# Antibody variants against an Asp23/Gls24 family protein

The target is a bacterial Asp23/Gls24 family envelope stress response protein.

Target sequence: MKKSAIEGFVGEKVKENDYLKNSKIAVSLFKNKIKIDIKGEIIPRVEVAQKAQVLEQEIIEGLKSFFGLEHTVKLKVKVNTLSKDDNPKRQRVM

Starting antibody Fv, numbered sequentially along each chain: VH: EVTLKESGPALVKPTQTLTLTCTFSGFSLDNILVGVGWIRQPPGKALEWLANIYFADQKVVNPSLKNRLTISKDTSKNQVVLTMTNMDPVDTATYYCARIGTLRFDVWGQGTMVTVSS VL: DIQMTQSPSSLSASVGDRVTITCLASEDINKYLAWYQQKPGKAPKLLIYAASTLQSGVPSRFSGSGSGTDYTLTISSLQPEDFATYYCQQSFNALWTFGGGTKVEIK

This is the structural model for those sequences.
């Protein structure tokens, strides 16, 4: 199983989610374990937490169904928070 | 090894405010995928979800209780605090905290019984 | 707000029986469903998540199935330690809800 294929799949799933900005993805492939580290930036909102957990479930399930993986998947998403809209110059928040 | 433990008063009078603390170990709220939730269960009745709190202080509260519930965290102490105002005898229940992992409550505290009576 | 209706509310069964518990969602929840087991005086334990995935350490006699609005927990051969109350819980949206529970009793 190629690391780059897993990175591509995870990257595709992350890109589908506009709440996680400036993301960086690192995949470490071990004999019996896949470690996935995602770093990015969020504006804290209740829907972001729920959406992030959906993303996690989709990544884990997709690795099993599309790649046939039986590895233990260790996924960690670390984020820095962007300031909430206290900034008077931010008129369009996507 | 992940553990959670609820602490707070066993007896509260009607109209008083209940404060419950969930102290946890074996994980941190340093990952957007992890949270802590509160669930209650009146004696002999079903489980009722109360609130979730996540990393970055994202919070979801049961709409039927939104004007009465506050949830907060102290990450330096590995604690989550639930506050419920204007307690009533119908709020008598066992209160649980639980770790949120990937859209589920995967580890539960033992629960703490709170009785609301005059 | 998504409502979860469990049926039956209670049932009586013998050791070795096949037991089926149903959970109906008020709208499509796309398999974002968990099952919990609770014994008297104890906290719930997670059995199944994502509708059909067994939690680590859960015996293979437990299985989950379903899609859309209709979900099922099956115990293929009931054991003495399986007499408990079972709850479903949806996580399709941020407002999580539990079913009313199904009590499995000794016949």
């Amino acid at each position: 199983m190629k690391k780059s294929a897993i990175e591509g799949f995870v990257g595709e799933k992350v890109k589908e989610n506009d709440y996680l900005k400036n993301s960086k993805i690192a995949v470490s492939l071990f004999k019996n374990k896949i470690k996935i580290d995602i770093k990015g930036e969020i504006i804290p909102r209740v829907e972001v937490a729920q959406k992030a957990q959906v993303l996690e479930q989709e990544i884990i399930e997709g690795l099993k169904s599309f790649f046939g993986l039986e590895h233990t998947v260790k996924l960690k998403v670390k984020v820095n928070t962007l300031s909430k809209d206290d900034n008077p110059k931010r008129q369009r928040v996507m | 090894e992940v553990t959670l433990k609820e602490s707070g008063p066993a007896l509260v009078k009607p109209t008083q405010t209940l404060t419950l603390t969930c102290t946890f170990s074996g994980f941190s709220l340093d990952n957007i995928l992890v949270g802590v939730g509160w669930i209650r269960q009146p004696p002999g009745k079903a489980l009722e979800w109360l609130a979730n709190i996540y990393f970055a202080d994202q919070k979801v509260v049961n709409p039927s209780l939104k004007n009465r519930l506050t949830i907060s965290k102290d990450t330096s102490k590995n604690q989550v605090v639930l506050t419920m105002t204007n307690m009533d005898p119908v709020d008598t229940a066992t209160y649980y905290c639980a770790r949120i992992g990937t859209l589920r409550f995967d580890v539960w505290g033992q629960g703490t019984m709170v009785t609301v009576s005059s | 707000d998504i409502q979860m209706t469990q049926s039956p509310s209670s049932l009586s069964a013998s050791v070795g029986d096949r037991v089926t518990i149903t959970c109906l969602a008020s709208e499509d929840i796309n398999k974002y469903l968990a099952w919990y087991q609770q014994k008297p005086g104890k906290a719930p334990k997670l059995l199944i998540y994502a509708a059909s995935t067994l939690q680590s350490g859960v015996p293979s006699r437990f299985s989950g199935s379903g899609s859309g609005t209709d979900y099922t927990l099956t115990i293929s051969s009931l054991q003495p330690e399986d007499f408990a109350t079972y709850y479903c819980q949806q996580s399709f949206n941020a407002l999580w809800t539990f079913g009313g529970g199904t009590k499995v009793e000794i016949k």

Every structure and outcome here comes from computational prediction rather than measurement.

1. True or false: the variant with heavy-chain Q58P and V60L is predicted to bind about as well as the starting design? False; it is predicted to bind worse. In the starting CDR-H2, Gln58 rests against target Arg45, Val46 and Ala49, and Val60 also meets Val46. The variant cannot be placed reliably on the target. Proline may distort the backbone, or leucine may crowd the target's loop, but their effects cannot be separated.

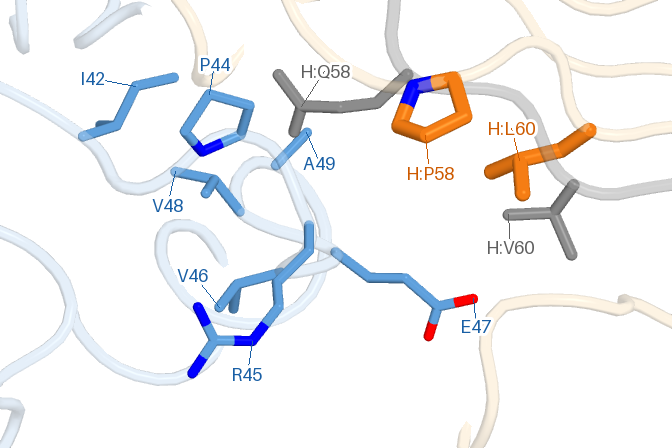
Heavy-chain Q58P and V60L near target Arg45, Val46 and Ala49, with old side chains in gray, new ones in orange and target residues in blue. Throughout, dashed lines are the polar contacts of just the one model drawn; a bond that most other predictions lack is treated as absent in the text.

2. Is the predicted binding of heavy-chain I32V better, worse or the same? Far worse. Ile32 in CDR-H1 forms a backbone-to-backbone hydrogen bond with target Val77, while its side chain nestles among Ile42, Val77 and Val79 on the target's strands and Ala52 on its helix. No dependable pose emerges with valine, which is one carbon smaller and probably underfills this hydrophobic patch.

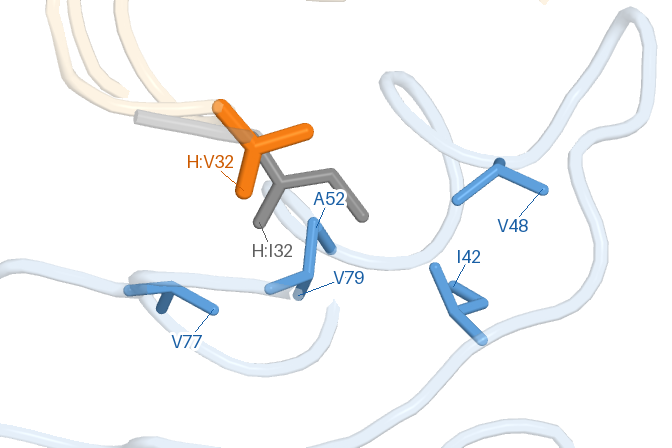
Heavy-chain I32V with target Ile42, Ala52, Val77 and Val79.

3. Do heavy-chain L33M and L103H with light-chain A50H leave predicted binding increased, decreased or unchanged? Greatly decreased. Heavy-chain Leu33 spans the target's helix and strand, touching Ala52, Gln53, Glu56, Leu75 and Val77. Leu103 in CDR-H3 lies against target Gln53 and Val54, while light-chain Ala50 only grazes Gln57 and Glu61. The new arrangement is uncertain, but replacing two well-seated leucines plausibly spoils the fit.

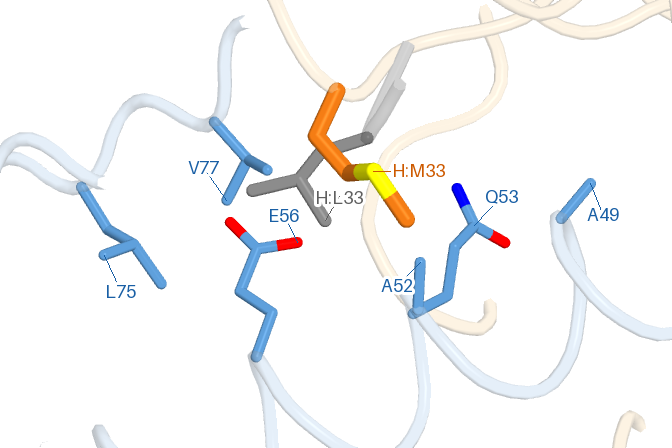
Heavy-chain L33M, overlaid on the earlier design's pose, with target Ala52, Gln53, Glu56 and Leu75.

4. Do heavy-chain N31F and L103H strengthen the antibody's modelled hold on the target? No, it becomes much weaker. Asn31 in CDR-H1 lies along target Lys76 and Val77 and hydrogen-bonds to the Val77 backbone. Phenylalanine's side chain cannot make that bond, and histidine may suit target Val54 less well than leucine does. Without a trustworthy pose, either could be responsible.

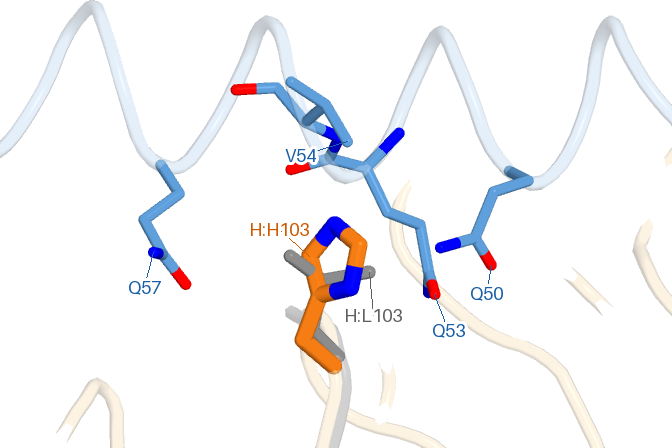
Heavy-chain L103H, overlaid on the earlier design's pose, with target Gln50, Gln53, Val54 and Gln57.

5. Would dropping the variant with heavy-chain N31I, V34A and L103D mean missing a better predicted binder? No; predicted binding falls sharply, and the pose is unresolved. Isoleucine removes the amide that bonded to target Val77, and aspartate would bring a charge beside the nonpolar target Val54. Heavy-chain Val34 has no consistent target contact, though it might support CDR-H1 from within.

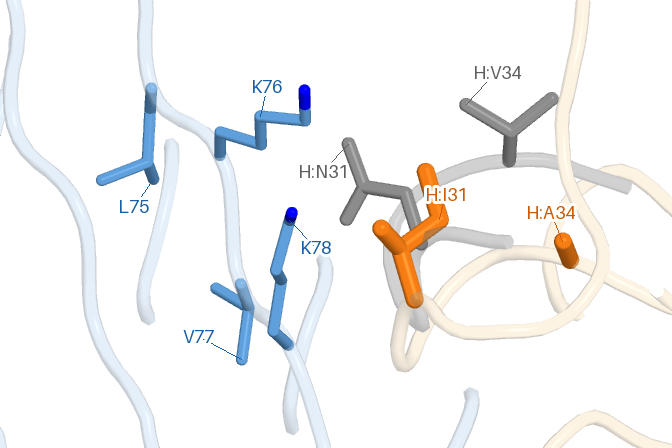
Heavy-chain N31I and V34A with target Leu75, Lys76, Val77 and Lys78.

6. True or false: light-chain Y32H leaves predicted binding about where it was? False; it is worse, so the starting design remains the best design so far. Tyr32 in CDR-L1 leans on Val54 and Gln57 of the target's helix. Histidine's smaller, more polar ring probably covers that surface less well, although its placement is uncertain.

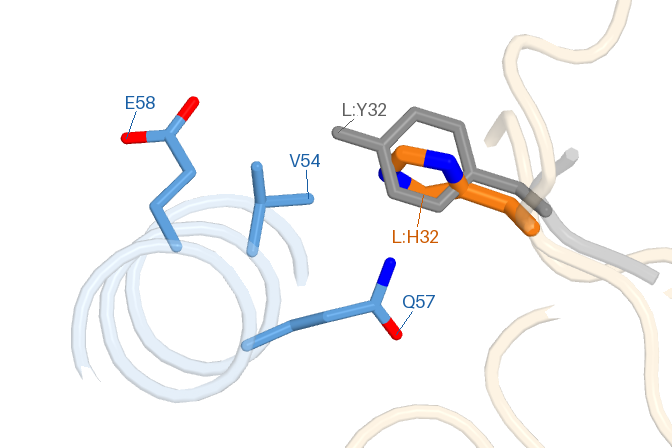
Light-chain Y32H with target Val54, Gln57 and Glu58.

7. Is the variant with heavy-chain V60Y and light-chain A50Y a better, worse or equal predicted binder? Better, and both substitutions are carried forward. Where valine touched only target Val46, heavy-chain Tyr60 contacts Val46 and Glu47 and hydrogen-bonds to their backbone. In CDR-L2, Tyr50 settles against target Gln57 and Glu61, which alanine scarcely reached. Both larger side chains appear to extend the interface, and either may account for the gain.

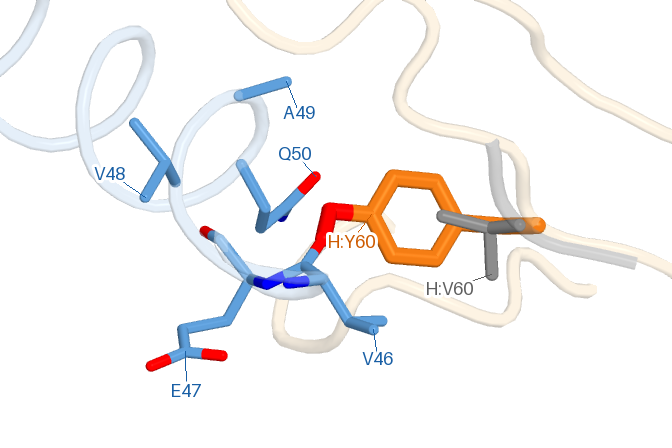
Heavy-chain V60Y with target Val46, Glu47 and Ala49.

8. With those tyrosines in place, does heavy-chain N31A increase predicted binding, decrease it or leave it unchanged? It decreases it greatly. In the best design so far, heavy-chain Asn31 still fits against target Lys76 and Val77. Alanine yields no reliable complex and is presumably too short to keep that contact. This lone substitution shows that the position matters in its own right.

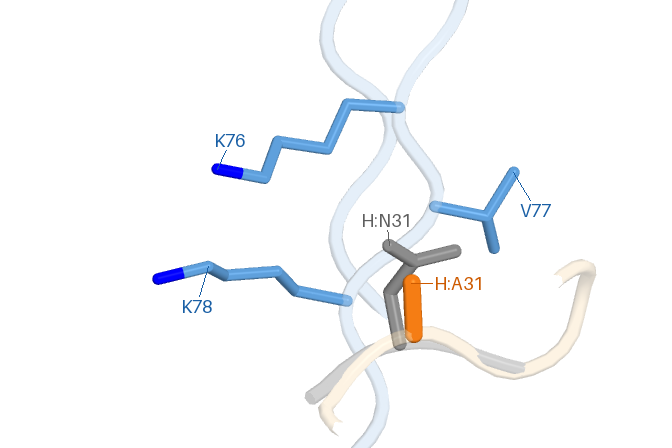
Heavy-chain N31A, overlaid on the earlier design's pose, with target Lys76, Val77 and Lys78.

9. Are heavy-chain N31D and A56F expected to strengthen binding? No, predicted binding weakens. Heavy-chain Asp31 keeps the contact with target Lys76, without forming a salt bridge, and loses Val77. In CDR-H2, Phe56 presses on target Ile42 and Val79, where alanine only brushed Ile42, and Gln58 trades its packing against target Ala49 for a hydrogen bond to that residue's backbone. The added hydrophobic contact apparently fails to offset the losses.

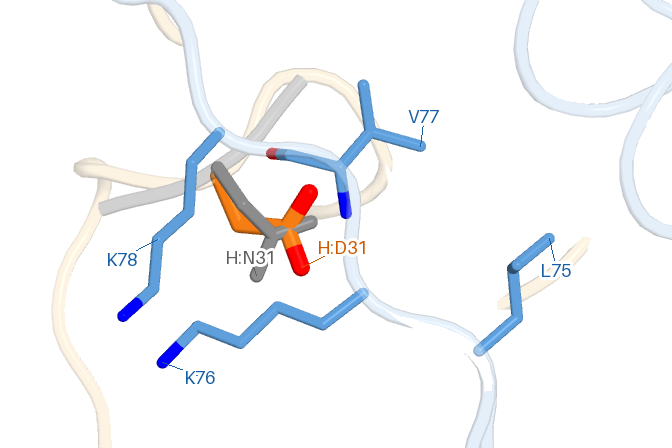
Heavy-chain N31D with target Leu75, Lys76, Val77 and Lys78.

10. Would setting aside the variant with heavy-chain Y60I and I100K plus light-chain Y32F forfeit a better predicted binder? No; it fares far worse, with no settled pose. Isoleucine cannot reproduce heavy-chain Tyr60's hydrogen bonds to target Val46 and Glu47. Lysine adds a possibly buried charge in CDR-H3, where Ile100 hardly reached target Gln53. Phenylalanine keeps the ring that met target Val54 and Gln57 but lacks the hydroxyl. Each substitution's share is unknown.

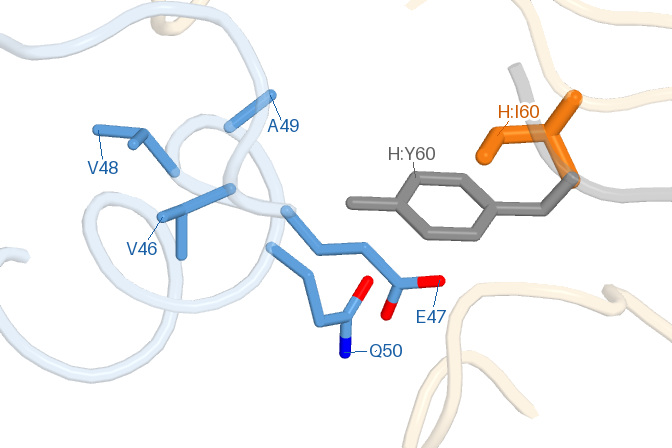
Heavy-chain Y60I with target Val46, Glu47 and Ala49.

11. True or false: the variant with light-chain F92Y and W96N matches the best design so far in predicted binding? False; it falls far short. In CDR-L3, Trp96 hydrogen-bonds to target Gln50, which Phe92 only skims. The variant's contacts cannot be read with confidence, but the much smaller asparagine may fail to reach Gln50 and leave a cavity.

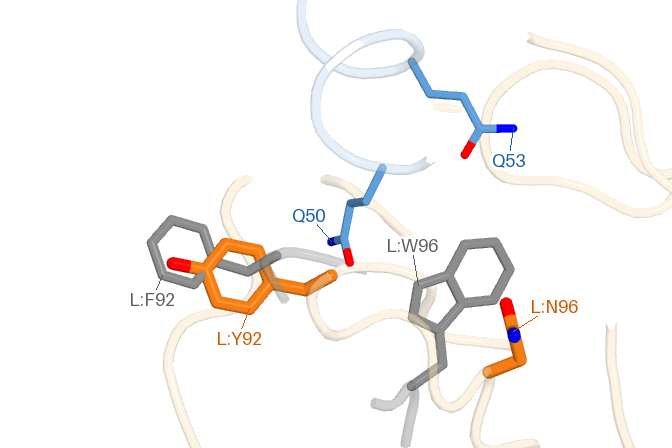
Light-chain F92Y and W96N with target Gln50 and Gln53.

12. Is predicted binding better, worse or the same with heavy-chain L103Q and light-chain Y32S and Y49Q? Far worse. Heavy-chain Leu103 and light-chain Tyr32 both cover target Val54, while light-chain Tyr49, in the framework, makes only glancing contact with target Gln57. No convincing pose results, and a likely reason is that glutamine and serine strip Val54 of its hydrophobic partners.

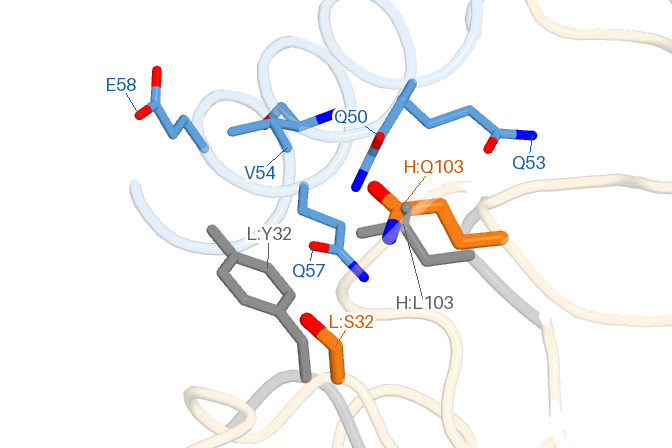
Heavy-chain L103Q and light-chain Y32S with target Gln53, Val54 and Gln57.

13. Is modelled binding increased, decreased or unchanged by heavy-chain N31I with light-chain Y32D and Y50D? Sharply decreased, and the complex is poorly defined. The two light-chain tyrosines together cover target Val54, Gln57 and Glu61. Aspartates give up that ring surface and may be repelled by Glu61. Branched isoleucine may also fit target Lys76 and Val77 less well than asparagine.

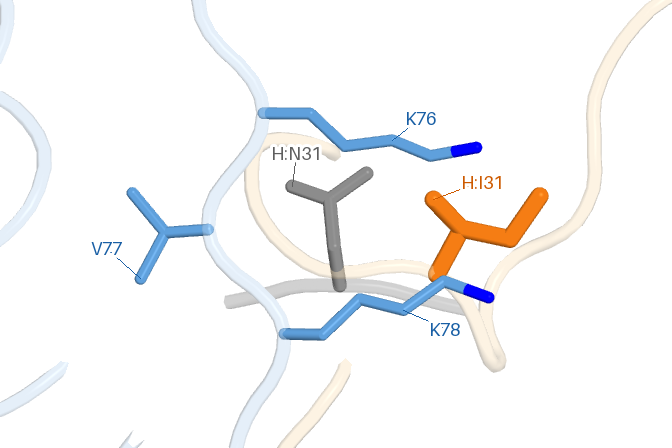
Heavy-chain N31I, overlaid on the earlier design's pose, with target Lys76, Val77 and Lys78.

14. Do heavy-chain N31E and light-chain Y50K and S91Y tighten the predicted grip? No, it loosens greatly. Glutamate near target Lys76 and lysine near target Glu61 look complementary, but no reliable structure supports either pairing, and both replace residues already fitted against the target. Light-chain Ser91 bonds to target Gln50 through its backbone, which a bulky tyrosine could displace.

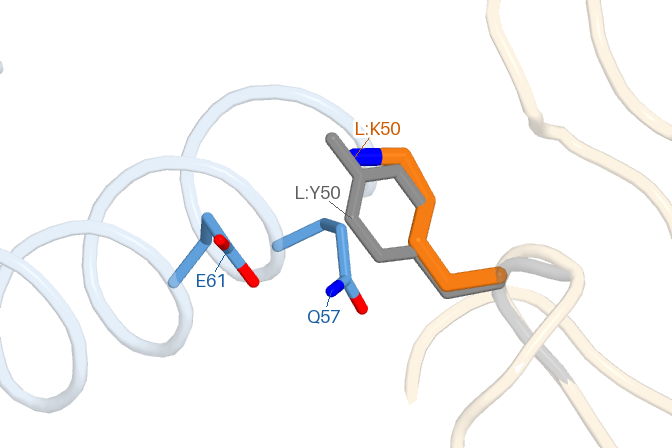
Light-chain Y50K, overlaid on the earlier design's pose, with target Gln57 and Glu61.

15. Would dropping the variant with heavy-chain I32L and Y60V plus light-chain F92D mean missing a better predicted binder? Yes; it is predicted to bind better, and all three substitutions are carried forward. Heavy-chain Leu32 keeps the backbone bond to target Val77 and the contacts with Ala52, Val77 and Val79, while exchanging Ile42 for Val48 and Ala49 on the helix. Heavy-chain Val60 loses tyrosine's hold on target Val46 and Glu47, and light-chain Asp92, like phenylalanine, only grazes target Gln50. A backbone hydrogen bond to target Gln53 also passes from heavy-chain Leu33 to Thr102. Leucine's fit is a plausible source of the gain, but no variant isolates it.

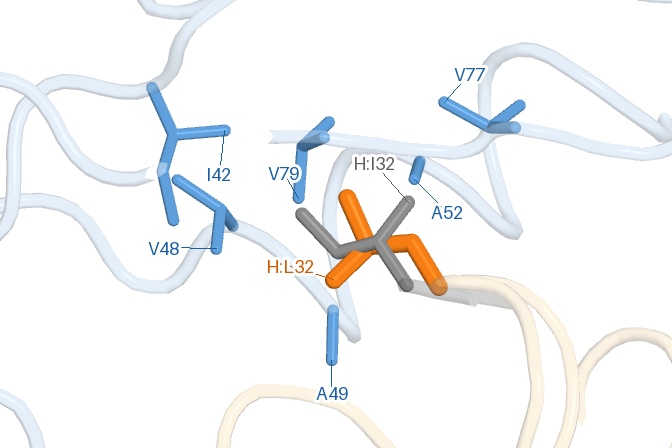
Heavy-chain I32L with target Ile42, Val48, Ala49, Ala52, Val77 and Val79.

16. True or false: adding heavy-chain D57G and light-chain N93S to this design leaves predicted binding about equal? False; it becomes far worse, with no clear pose. Heavy-chain Asp57 has no lasting target contact, and light-chain Asn93 bonds to target Gln50 through backbone atoms that serine also has. The contacts do not explain the loss, though altered loop shapes might.

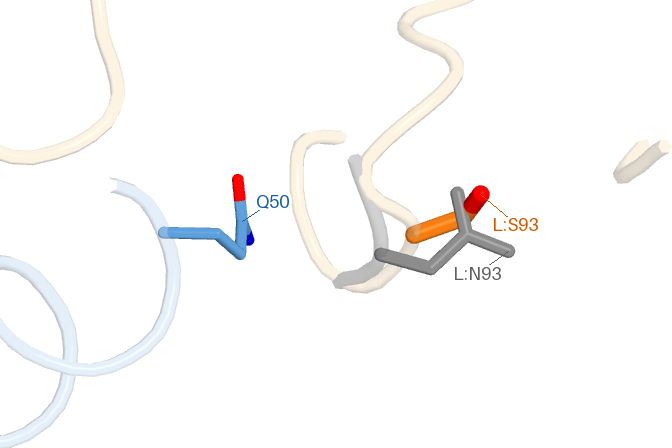
Light-chain N93S, overlaid on the earlier design's pose, with target Gln50.

17. Is heavy-chain T102K better, worse or the same in predicted binding as the best design so far? Better, and it is kept. Thr102 in CDR-H3 hydrogen-bonds to target Glu56, touches Glu56 and Gln57, and bonds through its backbone to Gln53. Lysine replaces these contacts with a salt bridge to Glu56. As the only substitution it earns the credit, probably because its long, positively charged side chain suits this acidic spot on the helix.

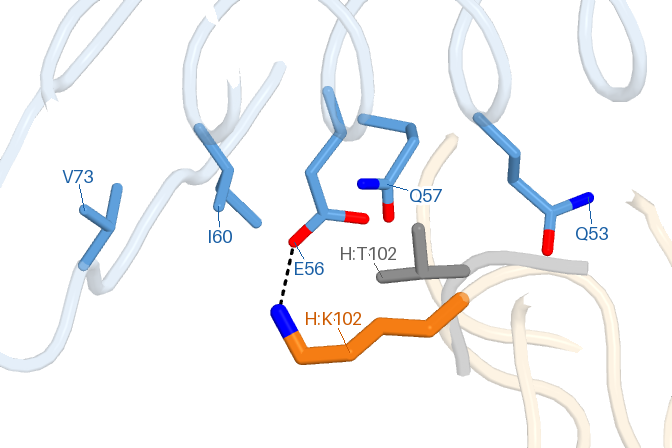
Heavy-chain T102K with target Gln53, Glu56 and Gln57.

The best design overall carries heavy-chain I32L and T102K and light-chain A50Y and F92D, with heavy-chain position 60 back at valine. Its interface is modelled with confidence, and it is predicted to bind far better than the starting design.

Final sequence: VH: EVTLKESGPALVKPTQTLTLTCTFSGFSLDNLLVGVGWIRQPPGKALEWLANIYFADQKVVNPSLKNRLTISKDTSKNQVVLTMTNMDPVDTATYYCARIGKLRFDVWGQGTMVTVSS VL: DIQMTQSPSSLSASVGDRVTITCLASEDINKYLAWYQQKPGKAPKLLIYYASTLQSGVPSRFSGSGSGTDYTLTISSLQPEDFATYYCQQSDNALWTFGGGTKVEIK

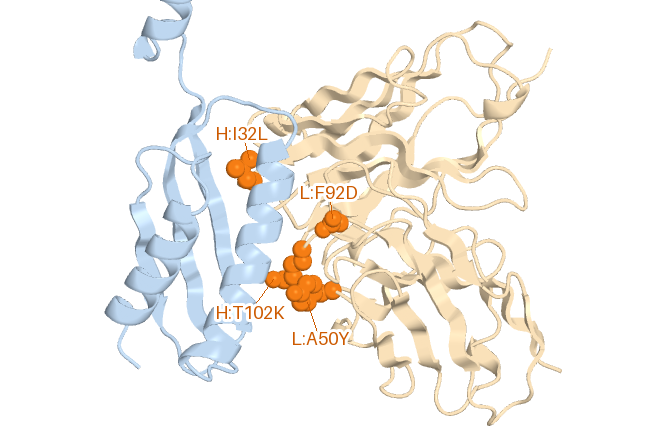
The whole final complex, with the target in pale blue, the antibody in pale orange and side chains that differ from the start as orange spheres.

Against this target, the predictions favor a CDR-H1 that bridges strand and helix. That means heavy-chain Asn31 along target Lys76 and Val77, an aliphatic residue larger than valine at heavy-chain position 32 with its backbone bonded to Val77, and heavy-chain Leu33 between target Ala52 and Leu75. Along the helix, they favor a positive charge at heavy-chain position 102 for target Glu56, heavy-chain Leu103 and light-chain Tyr32 over target Val54, and light-chain Tyr50 against target Gln57 and Glu61. Target Gln50 is held by hydrogen bonds from light-chain Trp96 and the backbones of Ser91 and Asn93. Tyrosine at heavy-chain position 60 appears dispensable.

The predictions disfavor shrinking heavy-chain Asn31 or the aliphatic residue after it, and replacing light-chain Tyr32 with histidine. Less directly, since the substitutions come in groups, they warn against polar replacements for heavy-chain Leu103, disturbing the residues that bond to target Gln50, and trading a fitted side chain for a charge merely because an opposite charge lies nearby.